Interviewer: The target is a HicB domain-containing protein from Lactobacillaceae: MANDQKDKRFLLRLDQALYDRLALEANRANQSVNMYIVSLLSENHGTKSFENRQIIGQTVSGADVNMDNGLVLVSGIYYRYLINDNSEVDDKAKYAVIEANGNILTLQKI

The starting binder is an antibody Fv, numbered sequentially along each chain: VH: QVQLVQSGAEVKKPGASVKVSCKASGYTFTILAVHWVRQAPGQGLEWMGRIMPEQGQTKYAPRLQDRVTMTRDTSTSTVYMELSSLRSEDTAVYYCARPGATPSPEGDDNDYWGQGTTVTVSS VL: DVVMTQSPLSLPVTLGQPASISCKSSQSLVNSNGENYLNWFQQRPGQSPRRLIYKASNRLSGVPDRFSGSGSGTDFTLKISRVEAEDVGVYYCMQSRKYPFTFGQGTRLEIK

The two are predicted to dock like this:
Amino acid sequence: MANDQKDKRFLLRLDQALYDRLALEANRANQSVNMYIVSLLSENHGTKSFENRQIIGQTVSGADVNMDNGLVLVSGIYYRYLINDNSEVDDKAKYAVIEANGNILTLQKI
Amino acid sequence: QVQLVQSGAEVKKPGASVKVSCKASGYTFTILAVHWVRQAPGQGLEWMGRIMPEQGQTKYAPRLQDRVTMTRDTSTSTVYMELSSLRSEDTAVYYCARPGATPSPEGDDNDYWGQGTTVTVSS
Amino acid sequence: DVVMTQSPLSLPVTLGQPASISCKSSQSLVNSNGENYLNWFQQRPGQSPRRLIYKASNRLSGVPDRFSGSGSGTDFTLKISRVEAEDVGVYYCMQSRKYPFTFGQGTRLEIK
Repeated sequence: MANDQKDKRFLLRLDQALYDRLALEANRANQSVNMYIVSLLSENHGTKSFENRQIIGQTVSGADVNMDNGLVLVSGIYYRYLINDNSEVDDKAKYAVIEANGNILTLQKI
Repeated sequence: QVQLVQSGAEVKKPGASVKVSCKASGYTFTILAVHWVRQAPGQGLEWMGRIMPEQGQTKYAPRLQDRVTMTRDTSTSTVYMELSSLRSEDTAVYYCARPGATPSPEGDDNDYWGQGTTVTVSS
Repeated sequence: DVVMTQSPLSLPVTLGQPASISCKSSQSLVNSNGENYLNWFQQRPGQSPRRLIYKASNRLSGVPDRFSGSGSGTDFTLKISRVEAEDVGVYYCMQSRKYPFTFGQGTRLEIK
């Protein structure tokens, strides 16, 4: 066996935007991305600090909407989207999440 | 396995309407958009519109907006495209298509297309 | 509407040789994130279309690596490094940056 330490290794697949944000946060904390992720998971054993992000009120760039498949990327998670007035997405605009029903976000142009 | 199965061929007279169905299986029907694309004989592809199946929200190509209606029935996992006031230039093969969720945390998903429905409009 | 113009419209190729298809858009397909919303589709004889490339250069799963996409802004290229018999068909570019989504006229690839 190449390594007999009492830790587990597995492949974690993240979208690029989530990885980039974690990498920036890890760098600010002077930690590797691995150490930073482990610290967040350890911190969450009795709380949901990683998952305590409020989705309603978050700002989303129109560029993060995929008009082809109907998904929007928010903080590394794919949601279904609706535009509140059914206008075409402007990729240069910002949108606020004004409603969340399950995995469906209603977006309003700001 | 993801599958999109369309209703059979139709022959129509000018001025009539046609309603083509597309039944989805092998995935959660409401997650991804469904598009309609048509192809006139010997010609290229034309995007007609798309529907978001969960809420039924639609976008149509402006050239067809007054004549096309897309609907869905979530209980049967089926989308419908209805084209009214048919003309001879509406003779085409009509496809439904579901683009994949790419990128996705579970790995890339593929696109899936229906087999096509031939609609012939003749006087 | 964004107009998509392909060239050539007919492309006879010797088996095993490279092929190249050009696609030009009347408007830039780059979004504010720097991504190009240009897709390539293949339609084999008697079959439904299938997407090969999304966002100008990304192959979908199961697409052979002999297919590659490149380009940015308004000018895009699909290349096949070594054409095989199964590559016969019509190739379409499609922009997905603005509604309505629009296709090029198609390029018919044939083995000569």

Where do they meet?

Designer: Everything said here about binding, structures and outcomes alike, is computed rather than measured. The site centres on the target's Met67, Asp68 and Asn69 loop, which meets both antibody chains. VH also covers strand residues around target Tyr81, while VL reaches the acidic Asp64, Glu88 and Asp91 of the target.

Interviewer: What does VH Ile31Glu do in CDR-H1?

Designer: Predicted binding is reduced, so the starting design remains the incumbent, our best so far. Isoleucine grazes target Leu71 and Arg80, whereas glutamate forms a salt bridge with target Arg13. That pairing may not repay the cost of stripping water from the charges.

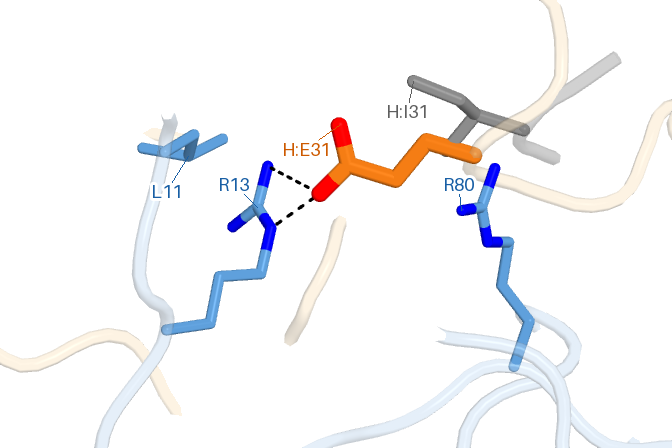
VH Ile31Glu near target Leu11, Arg13 and Arg80, with the old side chain gray, the new one orange and target residues blue. Each close-up shows one of several predicted models, with close polar atoms joined by dashes; the text follows the consensus of the predictions, so the two can differ.

Interviewer: And VL Ser32Gly in CDR-L1 with VL Tyr99Ala in CDR-L3?

Designer: This mutant is predicted to bind worse. Glycine gives up serine's hydrogen bonds to target Asp91. Alanine keeps the backbone hydrogen bond to target Glu88 but loses the ring's packing against Met67 and Glu88. VL Arg97 also comes near the like-charged target Lys92. Either mutation could be responsible.

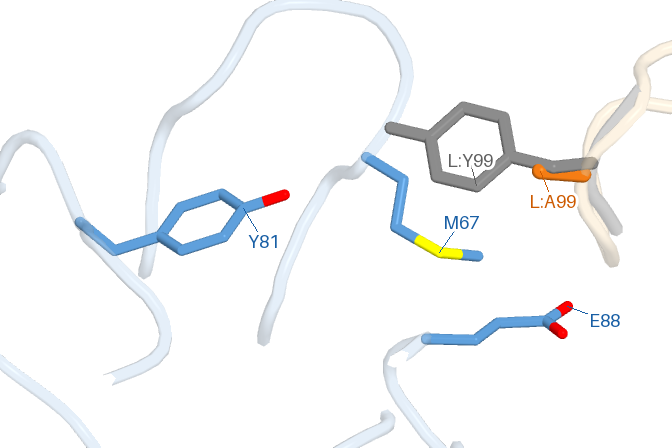
VL Tyr99Ala with target Met67, Tyr81 and Glu88.

Interviewer: How about VL Lys98Arg in CDR-L3?

Designer: Predicted binding is essentially unchanged, and lysine stays. Both positive side chains only brush target Met67 and Glu88, so the swap probably has little to act on.

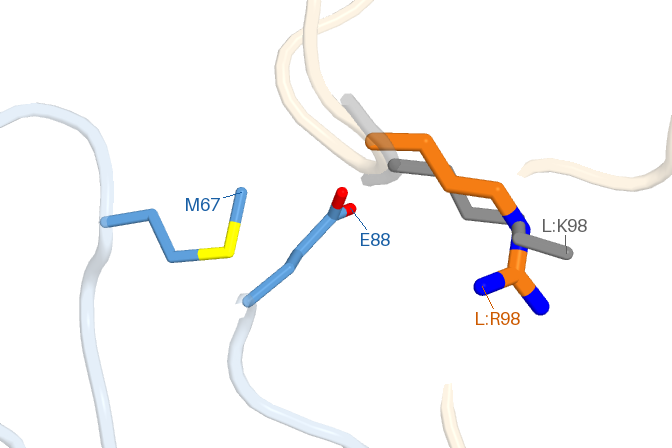
VL Lys98Arg with target Met67 and Glu88.

Interviewer: What happens with VH Met52Phe in CDR-H2?

Designer: Predicted binding is improved, and this mutant becomes the incumbent. Methionine rests against target Gly70 and Tyr81; phenylalanine keeps both and reaches Leu82. A flat ring plausibly suits the surface that a glycine leaves open. Elsewhere, VL Asn33 gains a hydrogen bond to the target Ala63 backbone, while VH His35 loses one to target Asp68 and VH Leu32 leaves target Asn69.

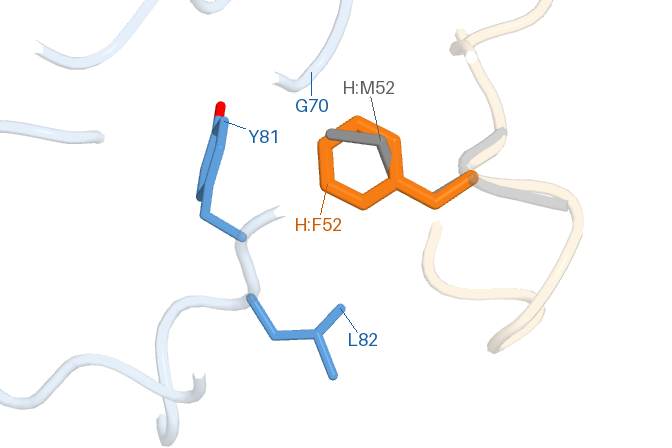
VH Met52Phe with target Gly70, Tyr81 and Leu82, the old binder laid onto the new pose.

Interviewer: And VH Phe52Ile at that same position?

Designer: That brings a large predicted loss, so phenylalanine stays. The mutant cannot be placed reliably on the target, leaving no new contacts to interpret. My inference is that a short, beta-branched side chain fits poorly against target Gly70 and Tyr81, where both methionine and phenylalanine can lie.

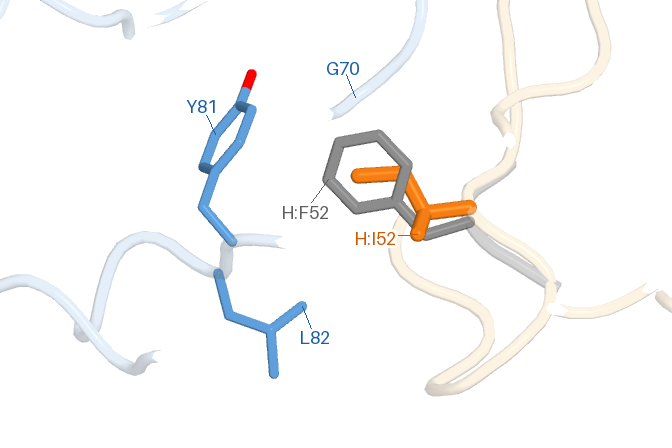
VH Phe52Ile with target Gly70, Tyr81 and Leu82.

Interviewer: What about VH Glu54Arg with VH Gln57Gly, both in CDR-H2?

Designer: Predicted binding is far weaker, and the incumbent stands. Arginine lies against target Ile104 as glutamate does, but glycine largely abandons glutamine's packing with target Leu82 and Asn86, and the binder shifts position. Charge reversal, lost packing or a more flexible loop could each contribute.

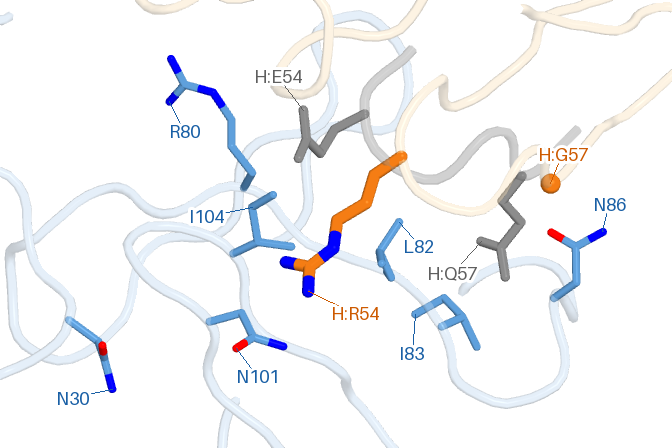
VH Glu54Arg and Gln57Gly with target residues including Arg80, Leu82, Asn86 and Ile104.

Interviewer: How do VH Thr30Asp in CDR-H1 and VH Ser104Thr in CDR-H3 fare together?

Designer: They are predicted to stabilize the complex, and both join the incumbent. VH position 30 trades a backbone hydrogen bond to target Arg80 for a glancing contact, and VH position 104 loses its faint touch on target Tyr78. VL Ser96 settles against target Asp68, while VH Glu54 leaves target Ile104. These contacts do not clearly explain the gain, and neither mutation can be credited alone.

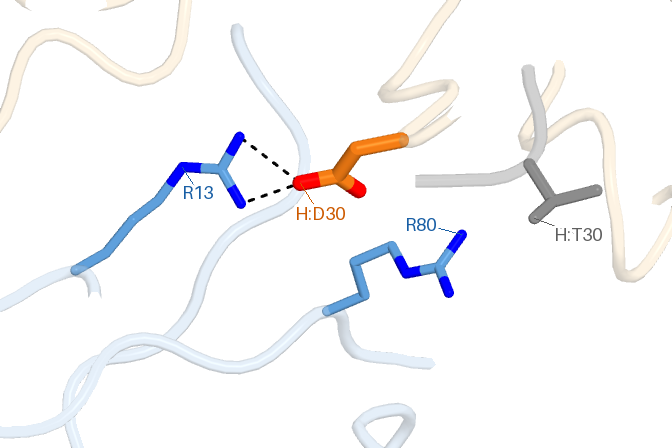
VH Thr30Asp with target Arg13 and Arg80, the old binder laid onto the new pose.

Interviewer: What comes of VL Tyr99Thr in CDR-L3?

Designer: A predicted loss, so tyrosine stays. Threonine retains the contacts with target Glu88 and even adds a hydrogen bond, but no longer reaches target Met67. The alanine here in the earlier pair loses that packing too, which suggests that the ring's contact with methionine matters.

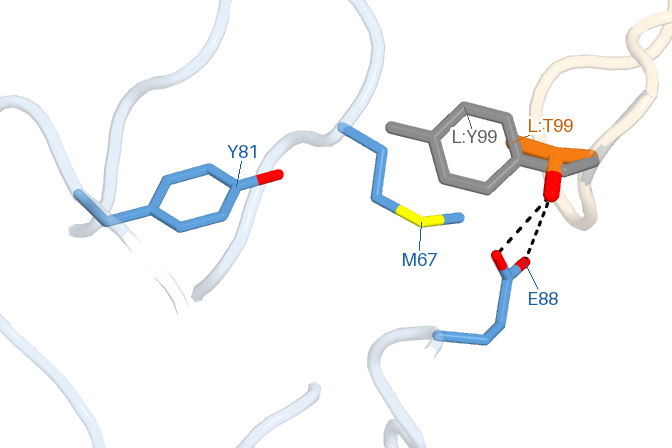
VL Tyr99Thr with target Met67, Tyr81 and Glu88.

Interviewer: And VH Gln57Ile in CDR-H2 with VH Ala101Arg in CDR-H3?

Designer: Predicted binding is about the same, and neither is kept. Isoleucine only skims target Leu82 and Asn86 and lacks glutamine's hydrogen bond to the target Ile83 backbone. Arginine meets target Leu71, whereas alanine meets target Arg13. VH Ala33 also loses its backbone bond to target Asn69, and VH Gln55 its contact with target Ile104. The new packing may offset these losses, but the effects cannot be separated.

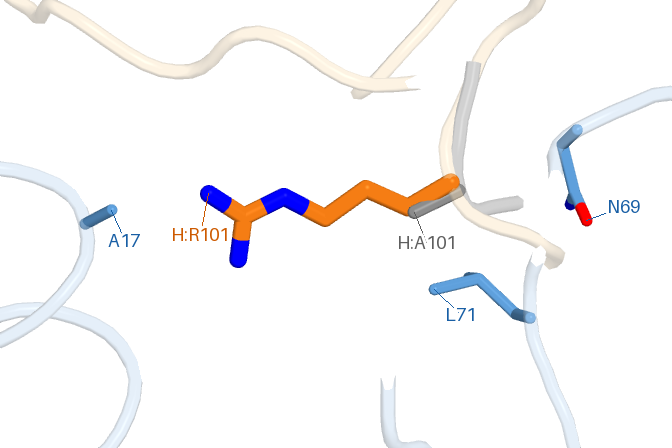
VH Ala101Arg with target Ala17, Asn69 and Leu71, the old binder laid onto the new pose.

Interviewer: What about VH Gln55Ile in CDR-H2 with VL Phe101Leu in CDR-L3?

Designer: The pair is predicted to bind far worse and is dropped. In the incumbent, the glutamine lies against target Leu82 and Ile104, and the phenylalanine against target Met67 and Asp68. No dependable arrangement emerges for the mutant, so a poorer fit at either patch is only a guess.

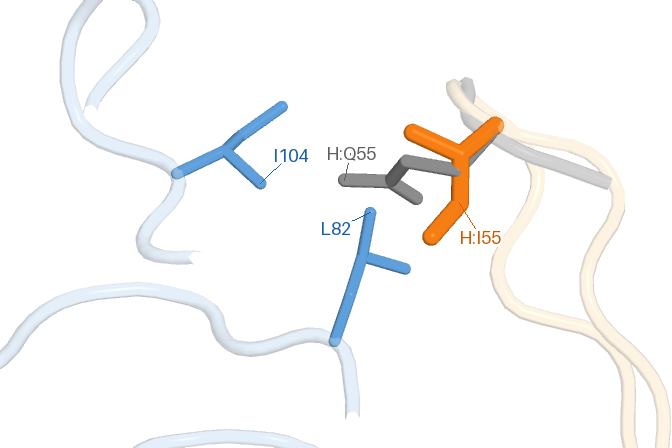
VH Gln55Ile with target Leu82 and Ile104, the mutant laid onto the earlier design's pose.

Interviewer: And VL Phe101Tyr alone?

Designer: Predicted binding is weaker, so phenylalanine remains. Tyrosine adds a hydrogen bond to the target Asp68 backbone but loses target Met67. VH gains some contacts, yet VH Phe52 leaves target Leu82, and VL Asn31 and Asn33 lose hydrogen bonds to target Ala63. Accommodating the hydroxyl may cost more in nonpolar packing than its bond returns.

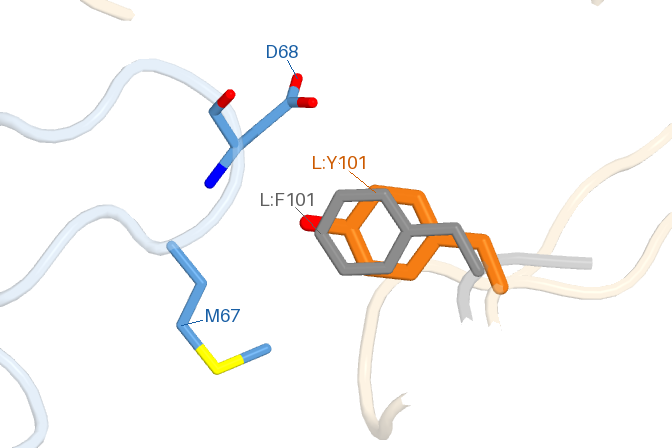
VL Phe101Tyr with target Met67 and Asp68.

Interviewer: What does VH Pro99Thr do in CDR-H3?

Designer: It gives a predicted gain and enters the incumbent. Proline sits against target Asp68 and Asn69. Threonine keeps the Asp68 packing and hydrogen-bonds to that residue's backbone, while VH His35 regains its bond to the Asp68 side chain. Proline has no hydrogen-bond donor, so threonine probably satisfies this polar loop better, even though VH Phe52 loses contact with target Leu82.

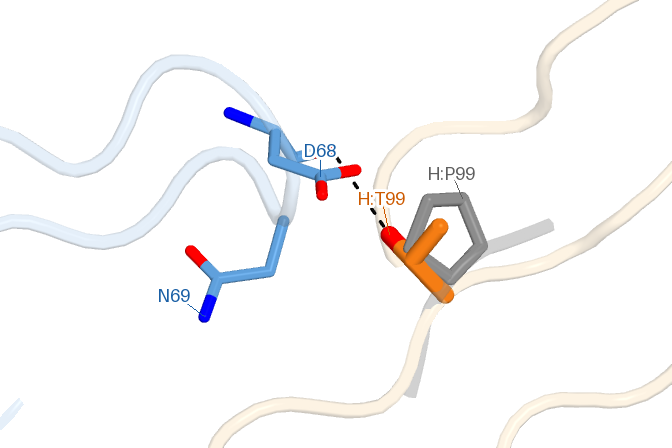
VH Pro99Thr with target Asp68 and Asn69.

Interviewer: How does VL Arg97Glu in CDR-L3 fare?

Designer: It is predicted to destabilize the complex, so arginine stays. A salt bridge with target Asp91 becomes a close approach of negative charges, which likely repel. VL Asn33 also loses packing with target Ala63 and a hydrogen bond to target Asp64.

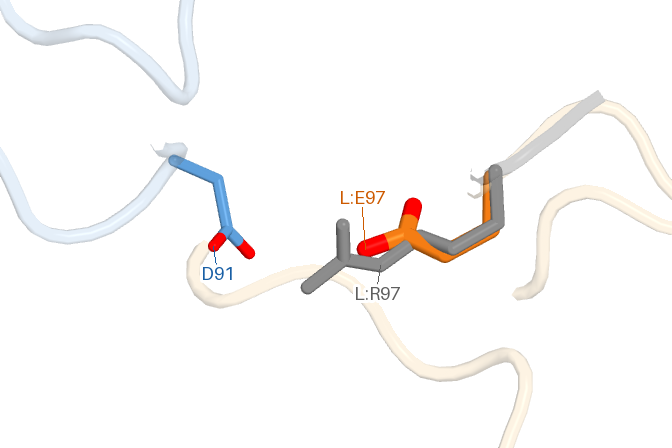
VL Arg97Glu with target Asp91.

Interviewer: And VH Gln55Tyr in CDR-H2?

Designer: Predicted binding is reduced, and glutamine is retained. Both residues contact target Leu82 and Ile104, but tyrosine exchanges a hydrogen bond to the target Tyr81 backbone for one to target Asn101. The strand's backbone may be the more useful partner, since it is usually held more firmly than a side chain.

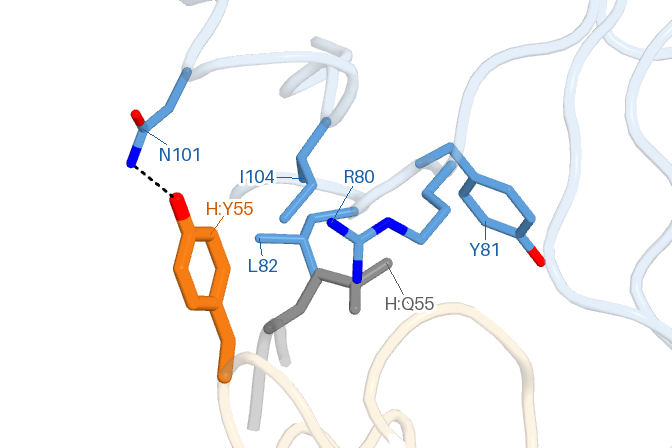
VH Gln55Tyr with target Arg80, Tyr81, Leu82, Asn101 and Ile104.

Interviewer: What about VH His35Gln in CDR-H1?

Designer: This mutant is predicted to bind worse, so histidine stays. Glutamine preserves the hydrogen bond to the target Asp68 backbone but loses the packing and the bond to its side chain. VH Thr99 picks up a bond to that side chain, apparently without replacing what the rigid histidine ring supplies.

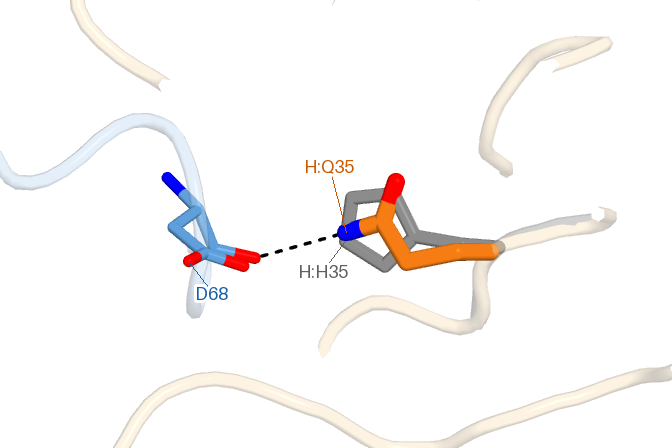
VH His35Gln with target Asp68.

Interviewer: And VH Asp30Gly in CDR-H1 with VL Ser96Asp in CDR-L3?

Designer: Predicted binding is weaker, and neither is carried forward. VH position 30 goes from brushing target Arg13 to brushing target Arg80, and other VH contacts rearrange. The new VL aspartate lies against target Asp68 as serine does, but now pairs like charges. That repulsion is a plausible cause, though this mutant does not isolate it.

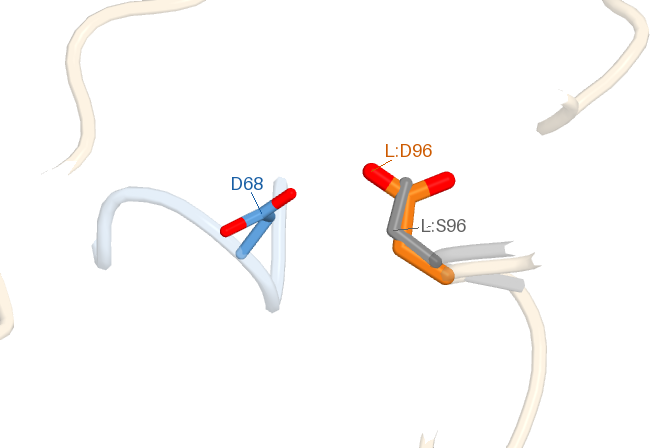
VL Ser96Asp with target Asp68.

Interviewer: Which design is best overall?

Designer: The incumbent carrying VH Thr30Asp, Met52Phe, Pro99Thr and Ser104Thr, with VL unchanged. It is predicted to bind far better than the start, and its interface is modelled with confidence.

Its sequence is: VH: QVQLVQSGAEVKKPGASVKVSCKASGYTFDILAVHWVRQAPGQGLEWMGRIFPEQGQTKYAPRLQDRVTMTRDTSTSTVYMELSSLRSEDTAVYYCARTGATPTPEGDDNDYWGQGTTVTVSS VL: DVVMTQSPLSLPVTLGQPASISCKSSQSLVNSNGENYLNWFQQRPGQSPRRLIYKASNRLSGVPDRFSGSGSGTDFTLKISRVEAEDVGVYYCMQSRKYPFTFGQGTRLEIK

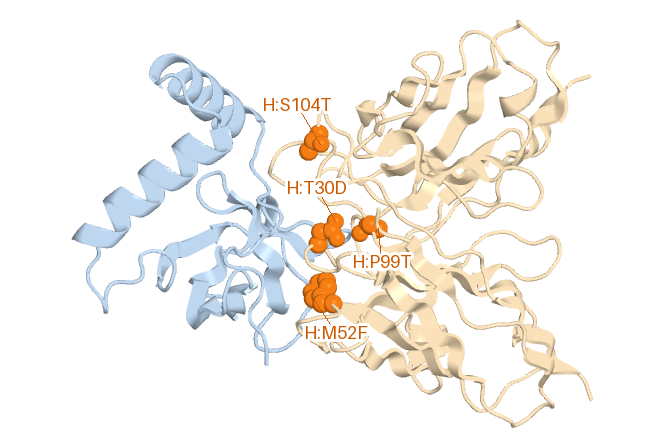
The whole final complex, with the target pale blue, the binder pale orange and side chains that differ from the start as orange spheres.

Interviewer: What does this target want from a binder?

Designer: Around target Asp68, the predictions favor hydrogen-bonding partners, histidine at VH 35 and threonine at VH 99, alongside a salt bridge from framework residue VL Arg51. They favor aromatic packing from VL Tyr99 and Phe101 against target Met67, and from VH Phe52 against target Gly70 and Tyr81. Glutamine at VH 55 suits the target's strand backbone, and arginine at VL 97 complements target Asp91. VH Asp30 and Thr104 are supported only as a pair.

The predictions argue against acidic side chains facing target Asp91 and probably Asp68, against isoleucine at VH 52, and against giving up contact with target Met67 for an extra hydrogen bond.